Fitting an antibody Fv to a heavy metal transporter

The surface this antibody covers, on a heavy metal transporter from the Parcubacteria group, is built around a cysteine-bearing loop and the helix that follows it. The helix displays both hydrophobic and charged side chains, and a strand and further loops complete the site.

Target sequence, possibly one domain of the protein: METMNITISGMHCASCSRLITMDLEDIGVVVKINEQHNTGEIVFDPGKITREKIFDQIRKTGYEARELVS

Starting Fv: VH: QVQLLESGGKLVKPGGSLRLSCAASGFTFSESSMIWIRQAPGKGLEWISYINDDGGYMIYADSLMGRFTISRDNAKNSLYLQMNSLRTEDTAVYYCARNVVERKPGTDEKIIPFHWGQGTLVTVSS VL: DIVMTQSPLSLPVTPGEPASISCRSSQSVLHPNGYTFLEWYLQKPGQSPQLLIYLASNRASGVPDRFSGSGSGTDFTLKISRVEAEDAGVYYCMQSLQFPLTFGGGTKVEIK

In silico complex, binder last:
Amino acid sequence: METMNITISGMHCASCSRLITMDLEDIGVVVKINEQHNTGEIVFDPGKITREKIFDQIRKTGYEARELVS
Amino acid sequence: QVQLLESGGKLVKPGGSLRLSCAASGFTFSESSMIWIRQAPGKGLEWISYINDDGGYMIYADSLMGRFTISRDNAKNSLYLQMNSLRTEDTAVYYCARNVVERKPGTDEKIIPFHWGQGTLVTVSS
Amino acid sequence: DIVMTQSPLSLPVTPGEPASISCRSSQSVLHPNGYTFLEWYLQKPGQSPQLLIYLASNRASGVPDRFSGSGSGTDFTLKISRVEAEDAGVYYCMQSLQFPLTFGGGTKVEIK
């Protein structure tokens, strides 16, 4: 299991955080979203799913995301 | 069964303070965002405030002018609205409501159930 | 802010006849995720509002199939195919796309 921090934009609605969470759960990914800061903490198994596929899932559901690296 | 019960509404003089409570049951309160809405007598509906599931994000209508504070206690399944510097224009029935996203059984469709409480009357008058 | 405009303000209806209520938003309530964040509520006399339609066209649990919602973008309609006495009350549309959450001014349906 690995942890990755991301930014998420497009979360302007009351239900957006929960919708993203459900869409990531569908591909076996756990997220904790911080709505105040438009960030998320992703926990995933790199043997089962790639970072690229995680970002593709978020983009398919109408949101923009990128990894926070520093 | 989802239940939301507001309490604490009463007659208060202008400039006074009042705290409203909303008791929740029949769902996982700590996973739901919550809102307050009010309705002045004979008038329409006005959204007042939002709080997310863990209480880390709160939004207020500009019309409140910083006089109200939303909060929650997830251990007690309770939502609160602290109202300060009350004005006669704040006279209304106050409702709490939950906003949650659930899956429609047997499909990938997402349902966003909205449940409202019964309301509690706040009267601000001399 | 997204302004929600309802028409008509008052709608007298004979029992058994259809009714139609319009709601117009000042900007699109369609999110890039594909959902249209438009809800309809009924407030019966002396009661709190109850959800009828969510996401523009989905009936809430327990809502009779005579109620239907339609529309997209900025123009929305609630239809009651055969009005019953219990349908009397004030109907509100609401957008939940963005804060502040905003309601239409209401449509009072009266049974003649």
């Amino acid at each position: 299991m690995e942890t990755m921090n991301i930014t998420i934009s497009g979360m302007h609605c009351a239900s957006c955080s929960r919708l993203i969470t459900m869409d990531l759960e569908d591909i076996g990914v756990v997220v904790k979203i911080n709505e105040q800061h438009n960030t998320g903490e992703i926990v995933f198994d790199p043997g089962k799913i790639t970072r690229e596929k995680i970002f593709d899932q978020i983009r398919k559901t109408g949101y923009e995301a990128r990894e926070l690296v520093s | 069964q989802v239940q939301l019960l507001e309490s604490g509404g009463k007659l208060v003089k202008p400039g006074g303070s009042l705290r409203l409570s909303c008791a929740a049951s029949g769902f996982t309160f700590s996973e739901s965002s919550m809102i307050w809405i009010r309705q002045a007598p004979g008038k329409g509906l006005e959204w007042i405030s939002y709080i997310n599931d863990d209480g880390g994000y709160m939004i207020y209508a500009d019309s409140l002018m910083g006089r109200f504070t939303i909060s929650r206690d997830n251990a007690k399944n309770s939502l609160y609205l602290q109202m300060n510097s009350l004005r006669t224009e704040d006279t209304a029935v106050y409702y709490c409501a939950r906003n949650v996203v659930e899956r429609k059984p047997g499909t990938d469709e997402k349902i966003i159930p909205f449940h409202w409480g019964q309301g509690t009357l706040v009267t601000v008058s001399s | 802010d997204i302004v929600m405009t309802q028409s008509p303000l008052s709608l007298p209806v004979t029992p058994g006849e259809p009714a139609s209520i319009s709601c117009r938003s000042s900007q699109s309530v369609l999110h890039p995720n594909g959902y249209t964040f438009l809800e309809w509520y009924l407030q019966k006399p002396g009661q709190s509002p109850q959800l009828l339609i969510y996401l523009a066209s989905n009936r809430a649990s327990g809502v009779p199939d005579r109620f239907s919602g339609s529309g997209s973008g900025t123009d929305f309609t609630l239809k009651i195919s055969r009005v019953e006495a219990e349908d009397a009350g004030v109907y509100y549309c609401m957008q939940s796309l963005q804060f502040p959450l905003t309601f239409g001014g209401g449509t009072k349906v009266e049974i003649k």

All structures and binding outcomes here are computed predictions, and none has been measured. Binder residues carry H: or L: for the heavy or light chain, and target residues have no prefix. Numbering runs sequentially along each chain and follows no antibody scheme. Each design is made from the best so far, called the incumbent.

(1) L:Phe37→Val shrinks a CDR-L1 side chain that rests against Cys13 and Leu19 of the target. Were the binder to take on this mutation, the predicted result would be a large loss of binding. The variant cannot be placed on the target with confidence. Valine is hydrophobic but probably too short to fill the space between loop and helix. The starting Fv remains the incumbent.

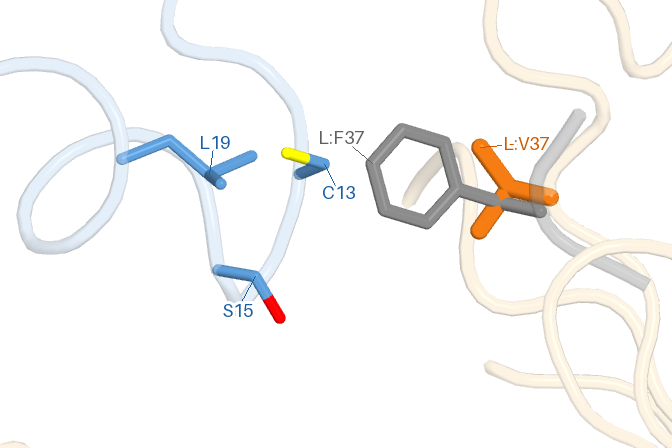
L:Phe37→Val laid onto the earlier pose, with the old side chain gray, the new one orange, and target Cys13, Ser15 and Leu19 blue. Here and below, any dashes link polar atoms that lie close in one sampled model; some don't hold up in repeat predictions, and the text doesn't count them.

(2) H:Tyr50→Trp enlarges a CDR-H2 residue that touches Ala14 and hydrogen-bonds to Glu35. Upon this mutation, the complex is predicted to form about as readily as before. Tryptophan only grazes those two residues, while H:Asn52 settles against Glu35, which may offset the loss. Tyrosine stays.

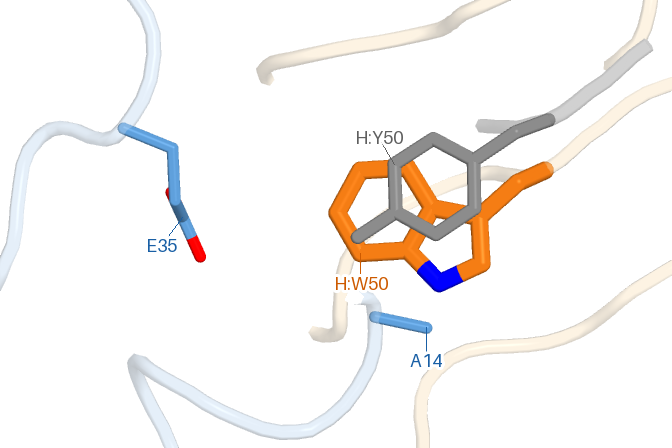
H:Tyr50→Trp beside target Ala14 and Glu35.

(3) H:Val100→Thr puts a hydroxyl in place of a methyl at a CDR-H3 position with no lasting target contact. The variant is predicted to bind more tightly than the incumbent. Threonine merely brushes Arg18, so the contacts do not explain the gain, though a polar group of similar shape may suit the neighbourhood of that charge. The mutation is carried forward.

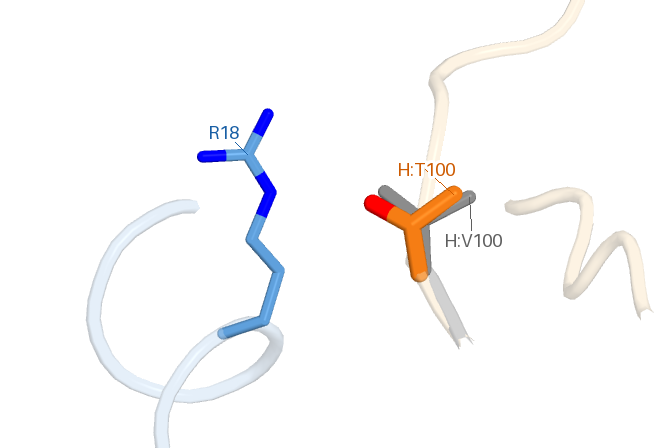
H:Val100→Thr near target Arg18.

(4) L:Pro32→Asn replaces a rigid CDR-L1 residue that lies against Gly62. With this mutation, predicted binding gets better. Asparagine has little contact with Gly62, but its neighbour L:His31 now meets His12 and Cys13, and L:Ser96 forms a hydrogen bond with Ala14, backbone to backbone. Removing the proline may let the light chain sit more closely around the target's cysteine loop. This design becomes the incumbent.

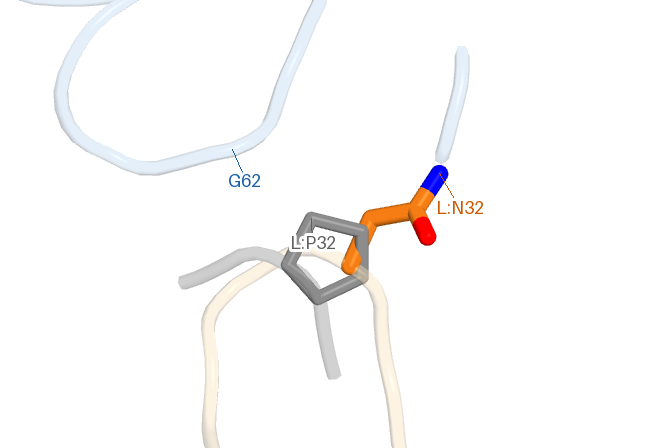
L:Pro32→Asn beside target Gly62.

(5) H:Phe114→Tyr adds a hydroxyl to a CDR-H3 ring that makes no regular contact with the target. In this variant, the modelled association is far weaker than in the incumbent. No reliable pose emerges, so contacts offer no explanation. One possibility is that the ring supports the loop from within the antibody, where a polar group is hard to accommodate. Phenylalanine is kept.

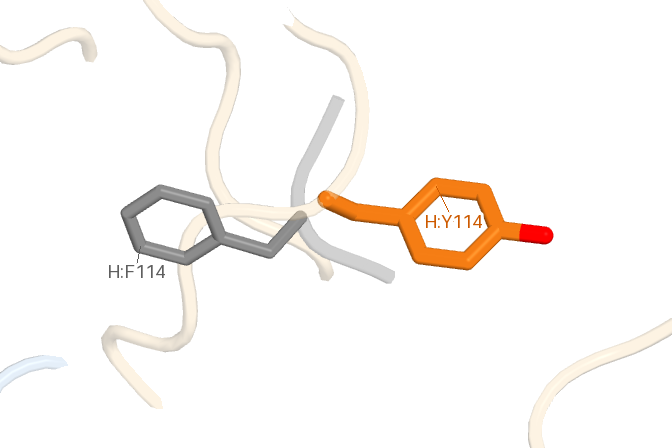
H:Phe114→Tyr laid onto the earlier pose, with no target residue close enough to draw.

(6) L:Phe37→Val again removes the ring that meets Cys13 and Leu19, this time in a binder carrying H:Thr100 and L:Asn32. The mutation is expected to render the binder far less potent at binding the target. Once more its placement is uncertain. The two accepted mutations evidently do not make up for the missing ring, and the incumbent stands.

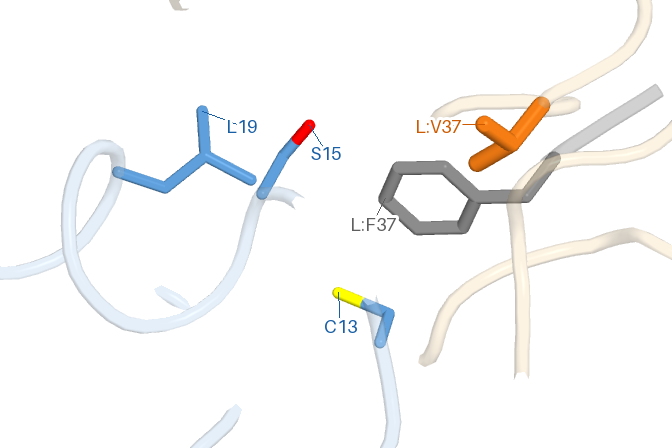
L:Phe37→Val with target Cys13, Ser15 and Leu19.

(7) H:Tyr57→Phe takes the hydroxyl from a CDR-H2 ring lying across Glu35 and Gln36. Were the binder to adopt it, there would be essentially no change in predicted binding. Phenylalanine covers the same two residues, suggesting that the ring supplies the contact and the hydroxyl adds little. The mutation is not retained.

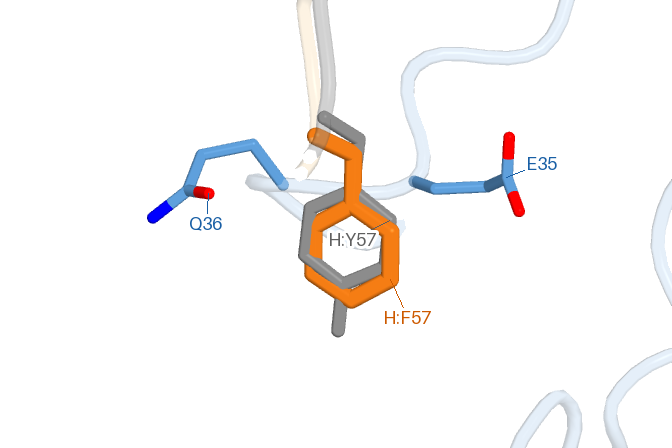
H:Tyr57→Phe against target Glu35 and Gln36.

(8) H:Asn52→Arg puts a long, positive side chain where a small CDR-H2 amide hydrogen-bonds to Glu35. Upon this mutation, the modelled complex forms less readily. Arginine makes a salt bridge with Glu35 and a hydrogen bond to the Ile33 backbone. However, H:Tyr50 loses its bond to Glu35, and H:Val101 loses its contact with Ser15 and its backbone hydrogen bond to Arg18. The new charge pair seems to cost more than it supplies, and asparagine stays.

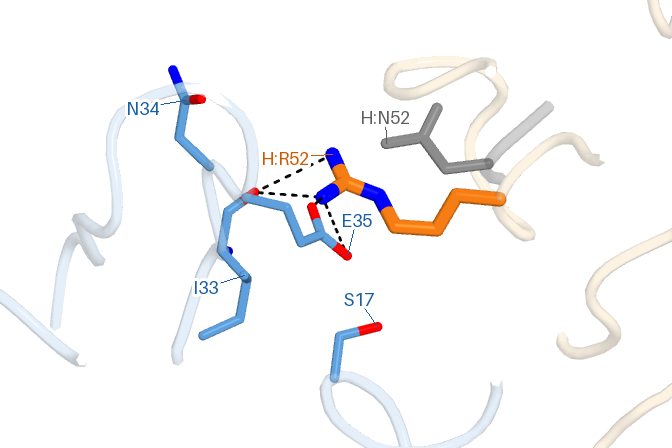
H:Asn52→Arg with target Ser17, Ile33, Asn34 and Glu35.

(9) L:Phe99→Ile exchanges the CDR-L3 ring covering Ala14 for a branched aliphatic group. The variant is computed to bind much less tightly than the incumbent. Its bound arrangement cannot be predicted reliably. A broad, flat ring probably covers the small alanine in a way isoleucine cannot. The incumbent is unchanged.

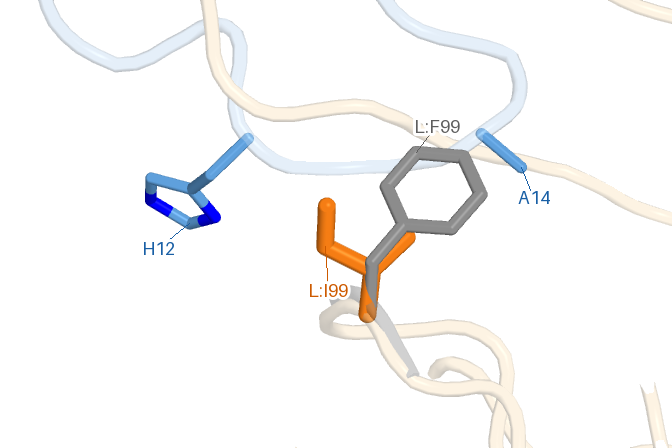
L:Phe99→Ile laid onto the earlier pose, with target His12 and Ala14.

(10) L:Phe37→Gly removes the whole side chain that lies against Cys13 and Leu19. Here, predicted binding gets much worse. Glycine holds no steady contact, L:His31 parts from His12 and Cys13, and H:Val101 loses its backbone bond to Arg18. New contacts from H:Tyr50 to Ala14 and from L:Gln98 to His12 do not compensate. Together with the valine designs, this suggests that the position needs bulk, and phenylalanine remains.

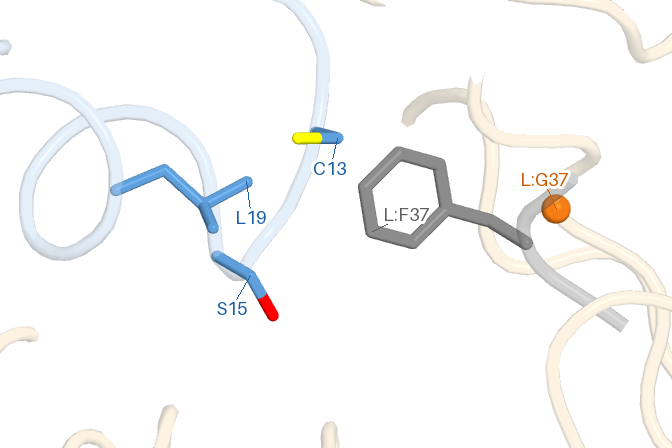
L:Phe37→Gly with target Cys13, Ser15 and Leu19.

(11) H:Val101→Phe enlarges a CDR-H3 residue nestled among Ser15, Arg18, Leu19 and Met22 on the target helix. In this variant, the predicted hold on the target is far weaker than in the incumbent. Phenylalanine keeps Ser15, Leu19 and the backbone bond to Arg18, but no longer packs against Arg18 or Met22. The bond from L:Ser96 to Ala14 also goes. The ring is probably too large for this seat, so valine is kept.

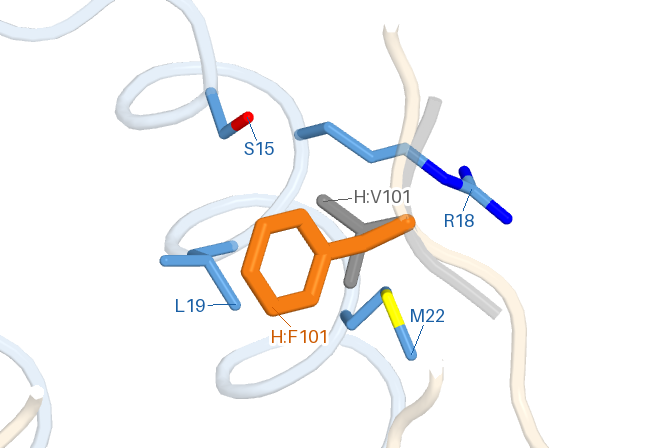
H:Val101→Phe among target Ser15, Arg18, Leu19 and Met22.

(12) L:His31→Ile replaces a CDR-L1 imidazole that hydrogen-bonds to the Gly10 backbone and touches His12, Cys13, Cys16 and Tyr63. The mutation is predicted to leave the binder much less potent at binding. Isoleucine retains only Tyr63. L:Asn33 loses its hold on that tyrosine, and H:Lys110 leaves Leu19 while gaining a salt bridge with Asp26. The site appears to need a side chain that is both flat and able to hydrogen-bond. Histidine stays.

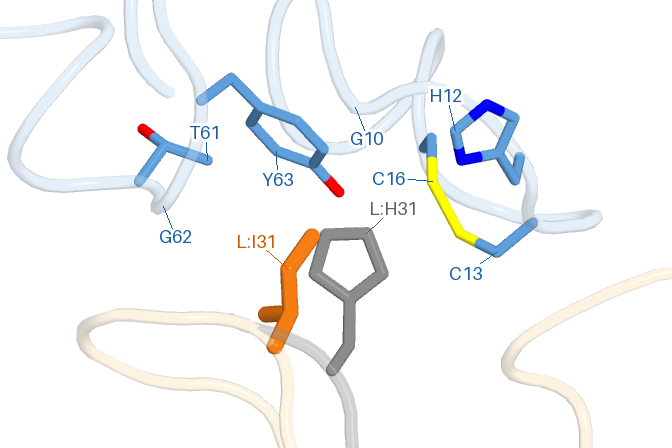
L:His31→Ile with target Gly10, His12, Cys13, Cys16 and Tyr63 among the residues drawn.

(13) H:Ser33→Trp places a large ring at a CDR-H1 position that only skims Ala14. Were the binder to take it on, computed binding would be about the same. Tryptophan leans on Arg18 and hydrogen-bonds to Glu35, but the bonds from H:Tyr50 to Glu35 and from H:Val101 to Arg18 disappear. Gains and losses seem to cancel, and serine is retained.

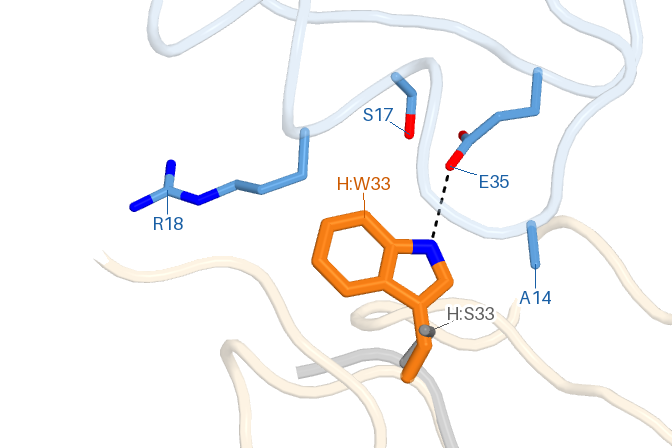
H:Ser33→Trp with target Ala14, Ser17, Arg18 and Glu35.

(14) L:Asn33→Lys introduces a positive charge where a CDR-L1 amide rests on Tyr63 and hydrogen-bonds to it. Upon this mutation, the complex is expected to form far less readily. Lysine abandons Tyr63 for a salt bridge with Asp23. H:Arg103 gains a bond to the Met22 backbone, but L:His31 loses His12, Cys13 and Cys16. The binder appears to shift toward the helix at the expense of the cysteine loop. The incumbent stands.

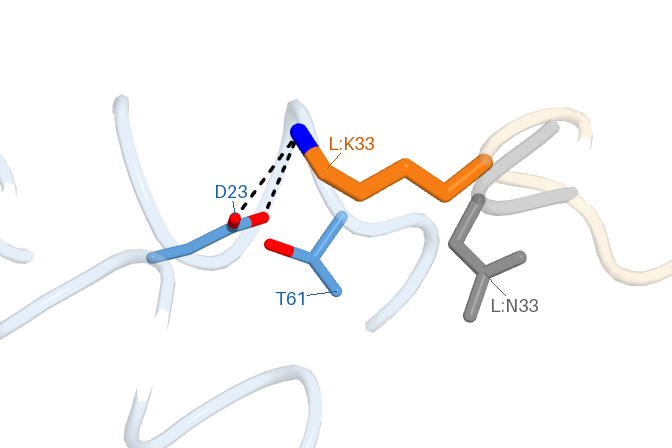
L:Asn33→Lys with target Asp23 and Thr61, the old binder laid onto the new pose.

(15) H:Pro113→Tyr replaces a CDR-H3 proline that has no persistent contact with the target. The variant is predicted to bind more tightly than the incumbent. Tyrosine makes no steady contact either, but H:Glu31 gains a salt bridge with Arg18 and H:Ile112 reaches Leu19. Meanwhile H:Val101 gives up its backbone bond to Arg18, and L:Phe37 its contact with Leu19. The benefit is probably indirect, arising from a change in loop shape. The mutation is accepted.

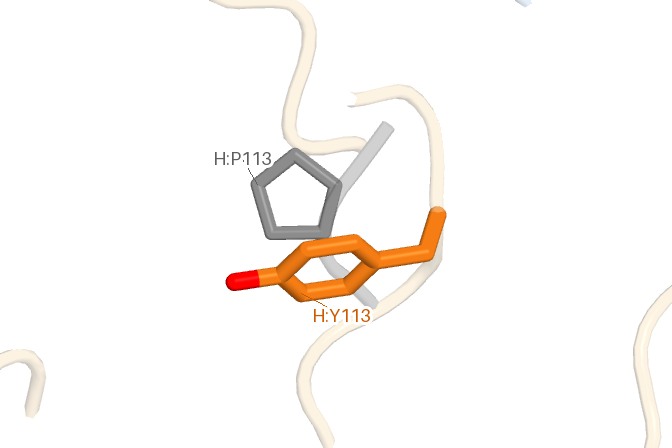
H:Pro113→Tyr, with the old binder laid onto the new pose and no target residue close enough to draw.

The best design overall is H:Val100→Thr + L:Pro32→Asn + H:Pro113→Tyr. It is predicted to bind far better than the starting Fv, and its interface is modelled with confidence. In this complex, L:Asn32 hydrogen-bonds to the Gly62 backbone.

Final Fv: VH: QVQLLESGGKLVKPGGSLRLSCAASGFTFSESSMIWIRQAPGKGLEWISYINDDGGYMIYADSLMGRFTISRDNAKNSLYLQMNSLRTEDTAVYYCARNTVERKPGTDEKIIYFHWGQGTLVTVSS VL: DIVMTQSPLSLPVTPGEPASISCRSSQSVLHNNGYTFLEWYLQKPGQSPQLLIYLASNRASGVPDRFSGSGSGTDFTLKISRVEAEDAGVYYCMQSLQFPLTFGGGTKVEIK

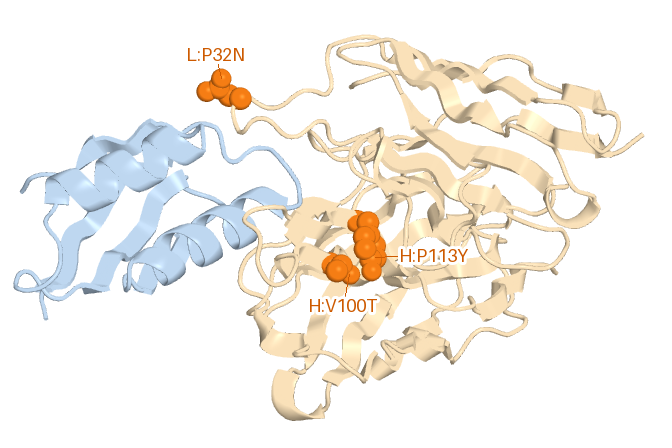
The final complex, with the target pale blue, the binder pale orange, and the side chains that differ from the start shown as orange spheres.

The predictions favor a binder whose light chain fits closely around the target's cysteine loop. That means a flat, hydrogen-bonding ring at L:His31, bulky aromatics at L:Phe37 and L:Phe99, and a small amide at L:Asn33 facing Tyr63. On the helix they favor the compact H:Val101. Around Glu35 they favor the short, polar H:Asn52 and tolerate the aromatic exchanges tried at H:Tyr50 and H:Tyr57. Salt bridges from H:Glu31, H:Asp54, H:Arg103 and H:Lys110 to Arg18, Lys32, Asp26 and Asp23, respectively, complete the modelled interface, though no design tests them directly.

The predicted gains come from loop positions with little direct contact, twice by replacing a proline, although H:Phe114 shows that a residue without target contact can still be sensitive to change. The predictions disfavor shrinking the light-chain rings, crowding the helix, and adding a salt bridge that displaces existing contacts.